The surface covered by the nanobody lay across several β-strands of a bacterial acyltransferase and the loops adjoining them, and combined hydrophobic side chains with basic ones. All structures and binding changes described here were predicted by computation, and none was observed experimentally.

The target sequence was: MKLMIDKKGAEIIIGDNTRIHGTCIHAQESIHIGNNCLIAANCQIVDSSGHELSFNNVKNRIKTIGKTRPIVIHDNVWIGANTFVLPGVTIGEGSVIGAGSIVVSDIPPYSIARGNPAVVIKTYPAND

The starting nanobody, numbered sequentially rather than by an antibody scheme, was: EVQLVESGGGVVQPGGSLRLSCAASGSSIEHFILYWYRQAAGIERELIATITPLGVVGYVDSVKGRFTISRDNSENTMYLQMNSLRAEDTGLYYCAAEDMESPEEEEYWGQGTLVTVSS

Folding the sequences together gives this model.
């Protein structure tokens, strides 16, 4: 497991009983991973393009911050090996992401998704 | 490459219990999402229970509280404990599996085991 925080104030939060196997988590703003997750090997969980842009306009003070979009992975999520999770993605509770996926948009709870781009192939009944 | 074989079906009175097993061979089920389906005569096969690689379970309303899905990765086997059986539970029960470590979409099916609930 490799955890990288590139900016002061950026955070990686990992819940209880979560297992992460040989995966890179690279935060420039915020990556939250819930409880009881399993993230298999060789995944990339990255909340930014990795670029920072700073500008100063002496009269108008224009600030441009590099693109960062927080990632949230809720409880009981299984993420298969060699999966890339793009900035801004939320993966809902209980969802299963097949190996080799590229997750470009949010995944609802209790869903099975796979592919590039990852798409939901099935949902399963949620327990109350 | 993965073979699933169900067992444990039979005839039981209403209110009775049965435990179905789904034994897998060919590959470990550790990273599989596992399903139980049932099919009554003249009706489409319906998903009734699911268990994820992490052990997260889900049930349809008609079986919730009465059926319990479980898995034993060391025995390479999935189970369905069926309690408080009703006549409408009669049907052919299938286990199914999907390998979440494979990049290819491939679903494996058993041949089914018959459950008959009758007085």
């Amino acid at each position: 497991m490799k955890l990288m925080i590139d900016k002061k104030g950026a955070e990686i939060i990992i819940g209880d009983n979560t297992r992460i196997h040989g995966t890179c988590i690279h935060a420039q703003e915020s990556i939250h991973i819930g409880n009881n997750c399993l993230i298999a090997a060789n995944c990339q969980i990255v909340d930014s393009s990795g670029h920072e842009l700073s500008f100063n306009n002496v009269k108008n003070r224009i600030k441009t911050i590099g693109k960062t979009r927080p990632i949230v992975i809720h409880d009981n999520v299984w993420i298969g090996a060699n999966t890339f999770v793009l900035p801004g993605v939320t993966i809902g509770e209980g969802s299963v992401i097949g190996a080799g996926s590229i997750v470009v948009s949010d995944i609802p709870p209790y869903s099975i998704a796979r592919g590039n781009p990852a798409v939901v192939i099935k949902t399963y009944p949620a327990n109350d | 490459e993965v073979q699933l074989v169900e067992s444990g079906g039979g005839v039981v009175q209403p209110g009775g219990s049965l435990r179905l097993s789904c034994a897998a061979s060919g590959s470990s089920i550790e990273h599989f999402i596992l399903y139980w389906y049932r099919q009554a005569a003249g009706i489409e096969r319906e998903l009734i229970a699911t268990i994820t690689p992490l052990g997260v379970v889900g049930y349809v309303d008609s079986v919730k509280g009465r059926f319990t899905i479980s898995r034993d990765n060391s025995e390479n086997t999935m189970y369905l404990q069926m309690n408080s059986l009703r006549a409408e539970d009669t049907g052919l029960y299938y286990c199914a599996a999907e390998d979440m470590e494979s990049p290819e979409e491939e679903e494996y099916w058993g041949q089914g085991t018959l459950v008959t609930v009758s007085s």

The binder's three complementarity-determining regions (CDRs) gathered around target Trp78, Val96, Ile112 and Tyr124, while CDR3 and framework Tyr37 supplied polar contacts to the basic patch of target Arg114 and Lys122. Each round mutated the best binder so far, termed the incumbent.

The first round introduced Leu54Ala/Ser102His. In CDR2, Leu54 had nestled among target Cys37, Leu38, Asn76, Val77 and Trp78, and in CDR3 the Ser102 backbone had hydrogen-bonded to target Arg114. The predicted verdict was much weaker binding, and the variant could not be placed reliably. Shortening the leucine probably emptied a hydrophobic site, although the histidine may have contributed.

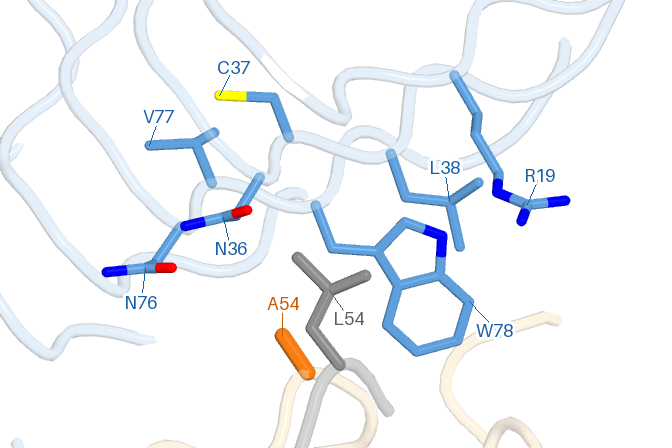
Leu54Ala is shown near target Leu38, Asn76 and Trp78, with the old side chain gray, the new one orange and target residues blue. The close-ups each come from a single predicted structure, whose polar contacts are dashed; the discussion ignores those that don't recur across predictions.

Gly58Phe/Glu105Tyr replaced a CDR2 glycine that grazed target Tyr124, Pro125 and Asn127, and a CDR3 glutamate lying against target Arg114 and Ile121. According to the prediction, the pair made the binder far worse at holding the target. No dependable structure emerged, so crowding by either new ring remained a conjecture.

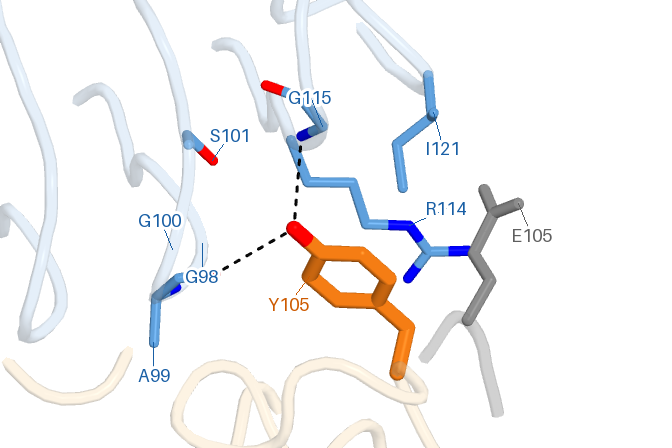
Glu105Tyr is shown near target Arg114 and Ile121.

Val56Lys/Val57Asn altered adjacent CDR2 valines, the first resting on target Asn76 and Tyr124 and the second just reaching Asn127. The combination was computed to be strongly unfavorable for binding, and its geometry was uncertain. Exchanging a compact nonpolar contact for a long, charged side chain may have been costly.

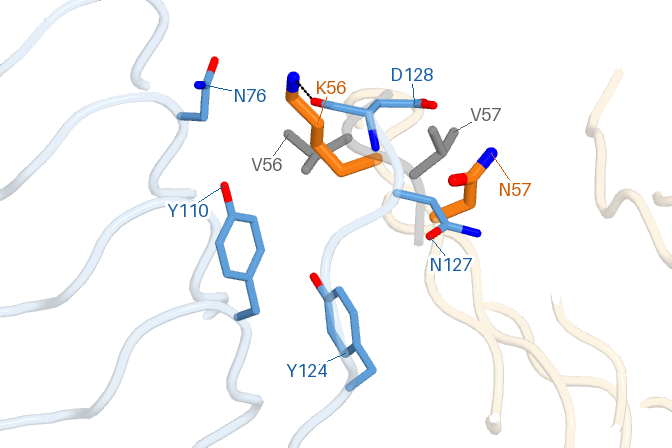
Val56Lys/Val57Asn is shown with target Asn76, Tyr124 and Asn127.

Round four applied Ile33Met/Tyr59Phe to the still unchanged starting design, in which Ile33 of CDR1 contacted target Ile112 and Tyr59 of CDR2 contacted target Asn127. Predicted binding improved greatly, and the variant became the incumbent. Met33 spanned target Val96, Ile112 and Tyr124, Phe59 only brushed Pro125 and Asn127, and binder Glu98 gained a salt bridge to target Lys122. The longer, unbranched methionine plausibly filled the hydrophobic surface better, though neither mutation was tested alone.

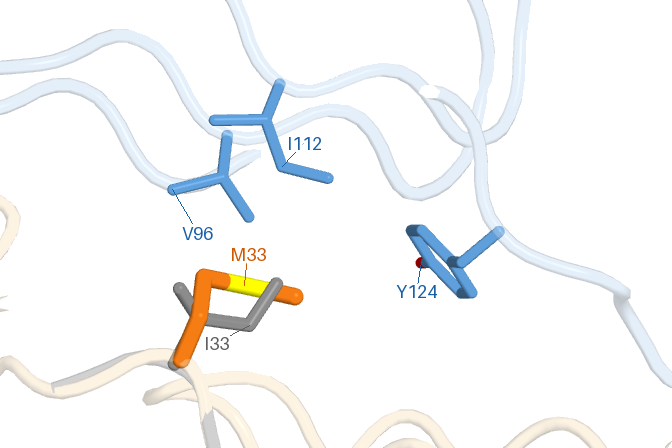
Ile33Met is shown with target Val96, Ile112 and Tyr124.

Phe59Leu/Glu101Ala changed that lightly engaged phenylalanine and a CDR3 glutamate that leaned on target Trp78. When the pair was introduced, the modelled complex was tighter, and both mutations were carried forward. The Leu59 backbone hydrogen-bonded to target Asn127, while Ala101 made only marginal contact with Trp78 and Ala99. The gain could have reflected the new bond, the removal of a charge from a nonpolar surface, or both.

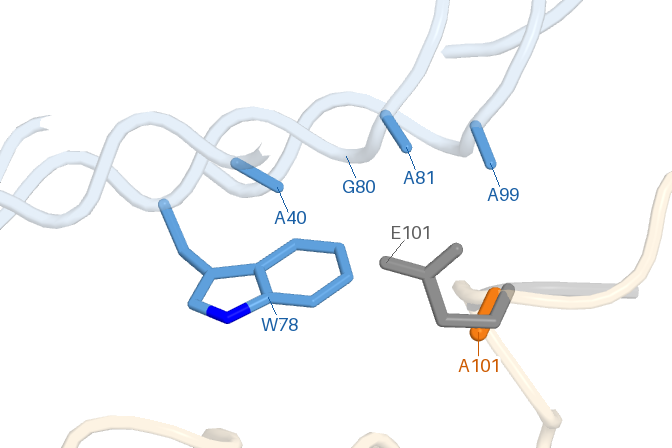
Glu101Ala is shown near target Trp78 and Ala99.

Leu59Asn/Met100Ile followed. Leu59 had provided the backbone bond to target Asn127, and Met100 of CDR3 had covered target Trp78, Val96 and Ile112 while pairing its backbone with that of Ala99. Compared with the incumbent, this binder showed a large loss of predicted affinity. Both hydrogen bonds survived, but Ile100 did not reach target Ile112, and binder Pro53 lost its contact with target Val96. A shorter, β-branched residue at position 100 seemed to fit less well, although Asn59 could have shared responsibility.

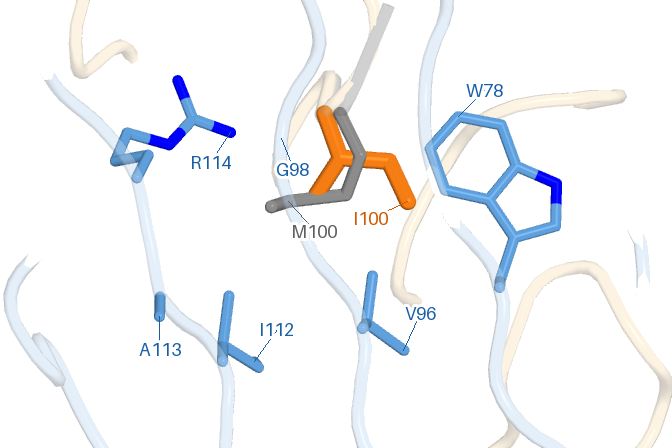
Met100Ile is shown with target Trp78, Val96 and Ile112.

The seventh round tested Thr52Tyr alone, at a CDR2 position seated against target Val96 and Tyr124. Here the computed verdict was a sharp decline in binding. No reliable arrangement of the complex was obtained, but a space suited to threonine was probably too small for a phenol ring.

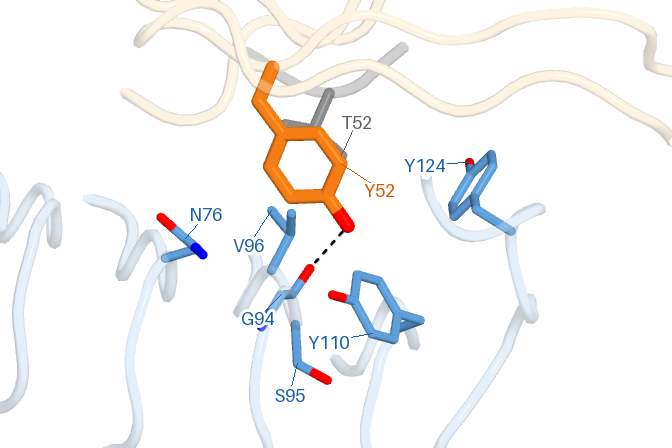
Thr52Tyr is shown with target Asn76, Val96 and Tyr124.

Pro103Ile changed a CDR3 residue that had no persistent contact with the target. The prediction had the binder holding the target better, and the mutation joined the incumbent. Ile103 skimmed target Ala99 and Arg114. Such light contacts hardly explained the gain, and release of the proline's backbone constraint may also have helped the loop settle.

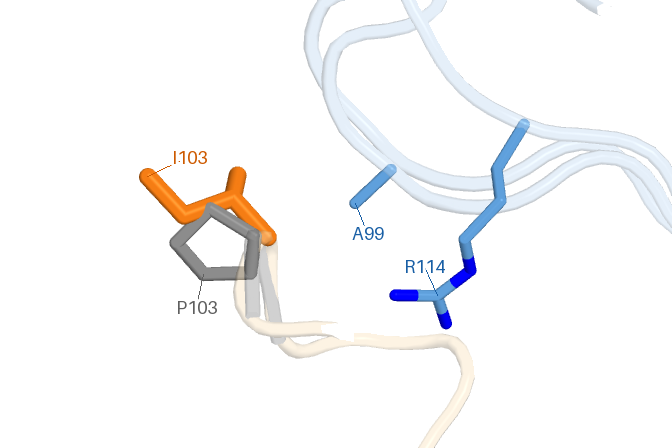
Pro103Ile is shown beside target Ala99 and Arg114.

Val57Gln/Ile103Leu varied two peripheral residues, the valine at the edge of target Asn127 and the isoleucine beside target Ala99 and Arg114. The pair was predicted to be roughly neutral for binding and was not retained. Gln57 lightly met target Pro125 and Asn127, as Leu103 did Ala99 and Gly100, suggesting that one set of glancing contacts had replaced another.

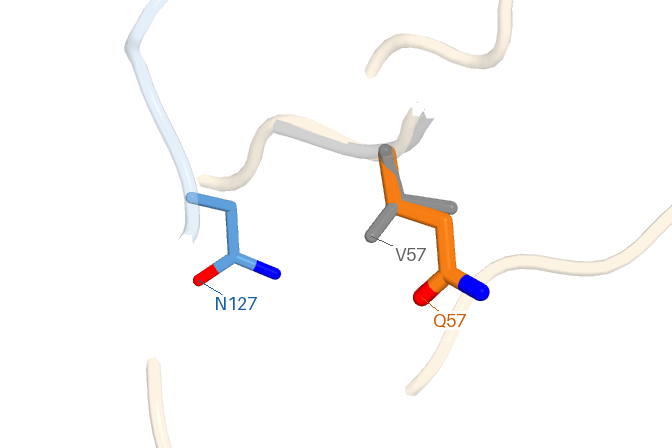
Val57Gln is shown beside target Asn127.

In round ten, Thr52Leu/Leu59Tyr replaced the threonine adjoining target Val96 and Tyr124 and the leucine whose backbone bonded to Asn127. Modelled binding worsened greatly, and the binder's position was left unresolved. As with tyrosine, a larger residue at position 52 may not have fitted, but the return of Tyr59 confounded that reading.

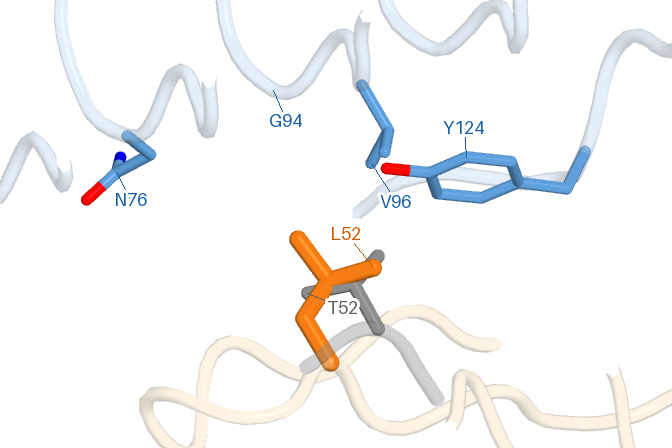
Thr52Leu is shown with target Val96 and Tyr124.

Met33Tyr/Glu105Asp exchanged the methionine bridging target Val96, Ile112 and Tyr124 and shortened the glutamate alongside target Arg114. With these mutations, the predicted complex was much weaker and had no trustworthy geometry. A rigid ring might have failed to follow the methionine's path, and aspartate might have fallen short of the arginine.

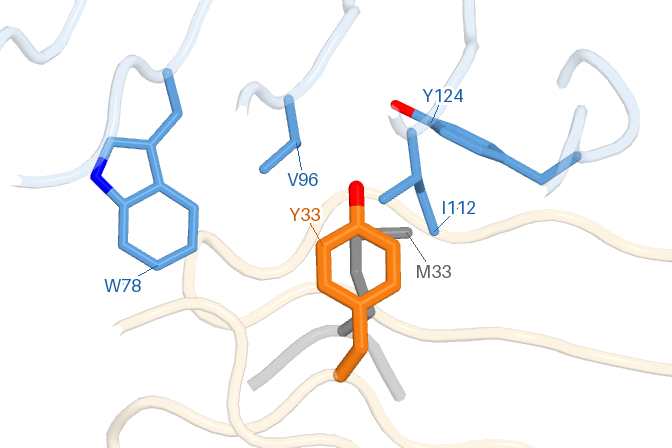
Met33Tyr is shown with target Trp78, Val96, Ile112 and Tyr124.

Met33Leu/Glu98Gln altered the same hydrophobic contact, together with the CDR3 glutamate salt-bridged to target Lys122. Relative to the incumbent, computed affinity fell steeply, and the new contacts could not be assigned. Glutamine lacked the charge for a salt bridge and leucine lacked methionine's reach, so either could have accounted for the loss.

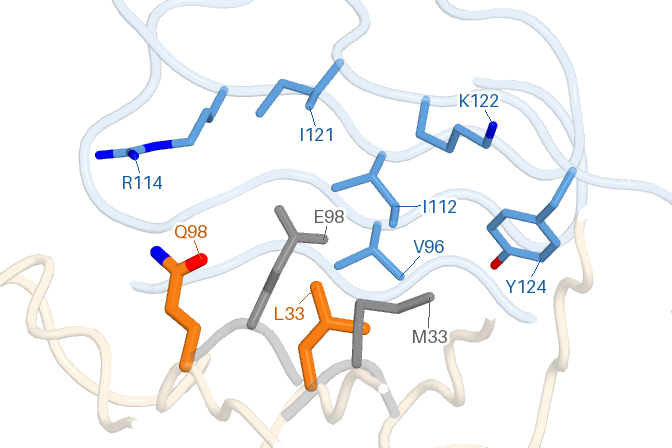
Met33Leu/Glu98Gln is shown with target Val96, Ile112, Lys122 and Tyr124.

Thr50Asn/Gly58Ser returned to CDR2, where Thr50 lay against target Tyr124 and Gly58 bordered Tyr124, Pro125 and Asn127. The verdict of the prediction was far poorer binding. Asn50 kept the Tyr124 contact and Ser58 hydrogen-bonded to the backbone of target Pro125, but binder Tyr37 lost its bond to target Lys122. The added bond apparently did not compensate for a disturbance elsewhere in the interface.

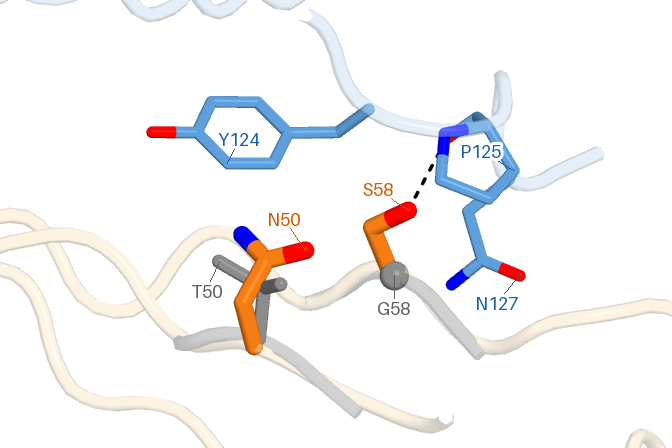
Thr50Asn/Gly58Ser is shown with target Tyr124, Pro125 and Asn127.

Met33Trp was a single mutation of the residue facing target Val96, Ile112 and Tyr124. By the model's account, it left the binder much less able to hold the target, with no well-defined bound arrangement. The indole was probably too bulky. Taken with the isoleucine, leucine and tyrosine variants, this suggested a site suited to a long, slender, flexible side chain.

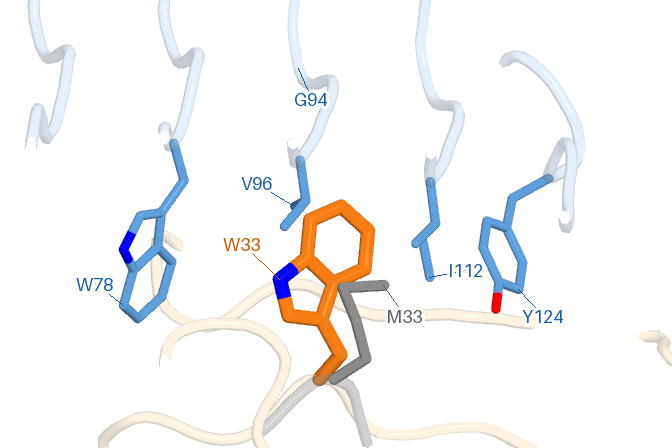
Met33Trp is shown among target Trp78, Val96, Ile112 and Tyr124.

Met100Phe replaced the CDR3 methionine, which in the incumbent contacted target Trp78, Val96, Ile112 and Arg114. It was predicted to be highly unfavorable for binding. Phe100 retained these contacts and the backbone bond to Ala99, and also reached target Gly98 and Ile121. However, binder Pro53 parted from target Val96, and the backbones of binder Asp99 and Glu104 lost their bonds to target Arg114. The ring seemingly made room for itself at the expense of neighboring interactions.

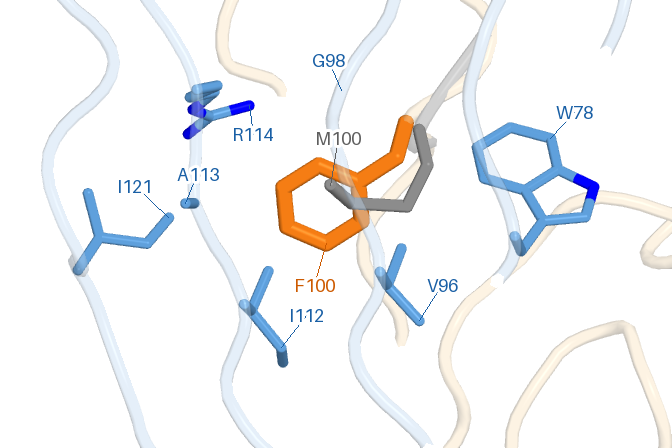
Met100Phe is shown with target Trp78, Val96, Ile112, Arg114 and Ile121.

The best design overall was the incumbent established in round eight. It carried Ile33Met/Tyr59Leu/Glu101Ala/Pro103Ile and was predicted to bind far better than the starting nanobody.

Its sequence was: EVQLVESGGGVVQPGGSLRLSCAASGSSIEHFMLYWYRQAAGIERELIATITPLGVVGLVDSVKGRFTISRDNSENTMYLQMNSLRAEDTGLYYCAAEDMASIEEEEYWGQGTLVTVSS

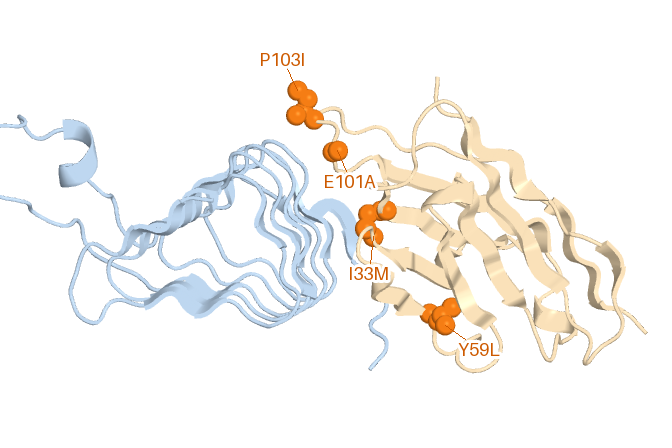
The whole final complex is shown with the target pale blue, the binder pale orange and the side chains that differ from the start as orange spheres.

Overall, the predictions favored a binder that covered target Trp78, Val96, Ile112 and Tyr124 with closely fitted side chains: flexible methionines at positions 33 and 100, a small threonine at 52 and, on the evidence of paired mutations, leucine at 54 and valine at 56. Around this core, the preferred design engaged target Lys122 through Tyr37, Glu98 and Glu107, and target Arg114 through the CDR3 backbone. At the rim, isoleucine was favored over proline at 103, and Leu59 and Ala101 were favored as a pair, while positions 57 and 103 tolerated some variation. The predictions argued against aromatic rings at 33, 52 and 100, against shortening the central hydrophobic side chains, and against gaining contacts at the cost of hydrogen bonds to target Arg114 or Lys122.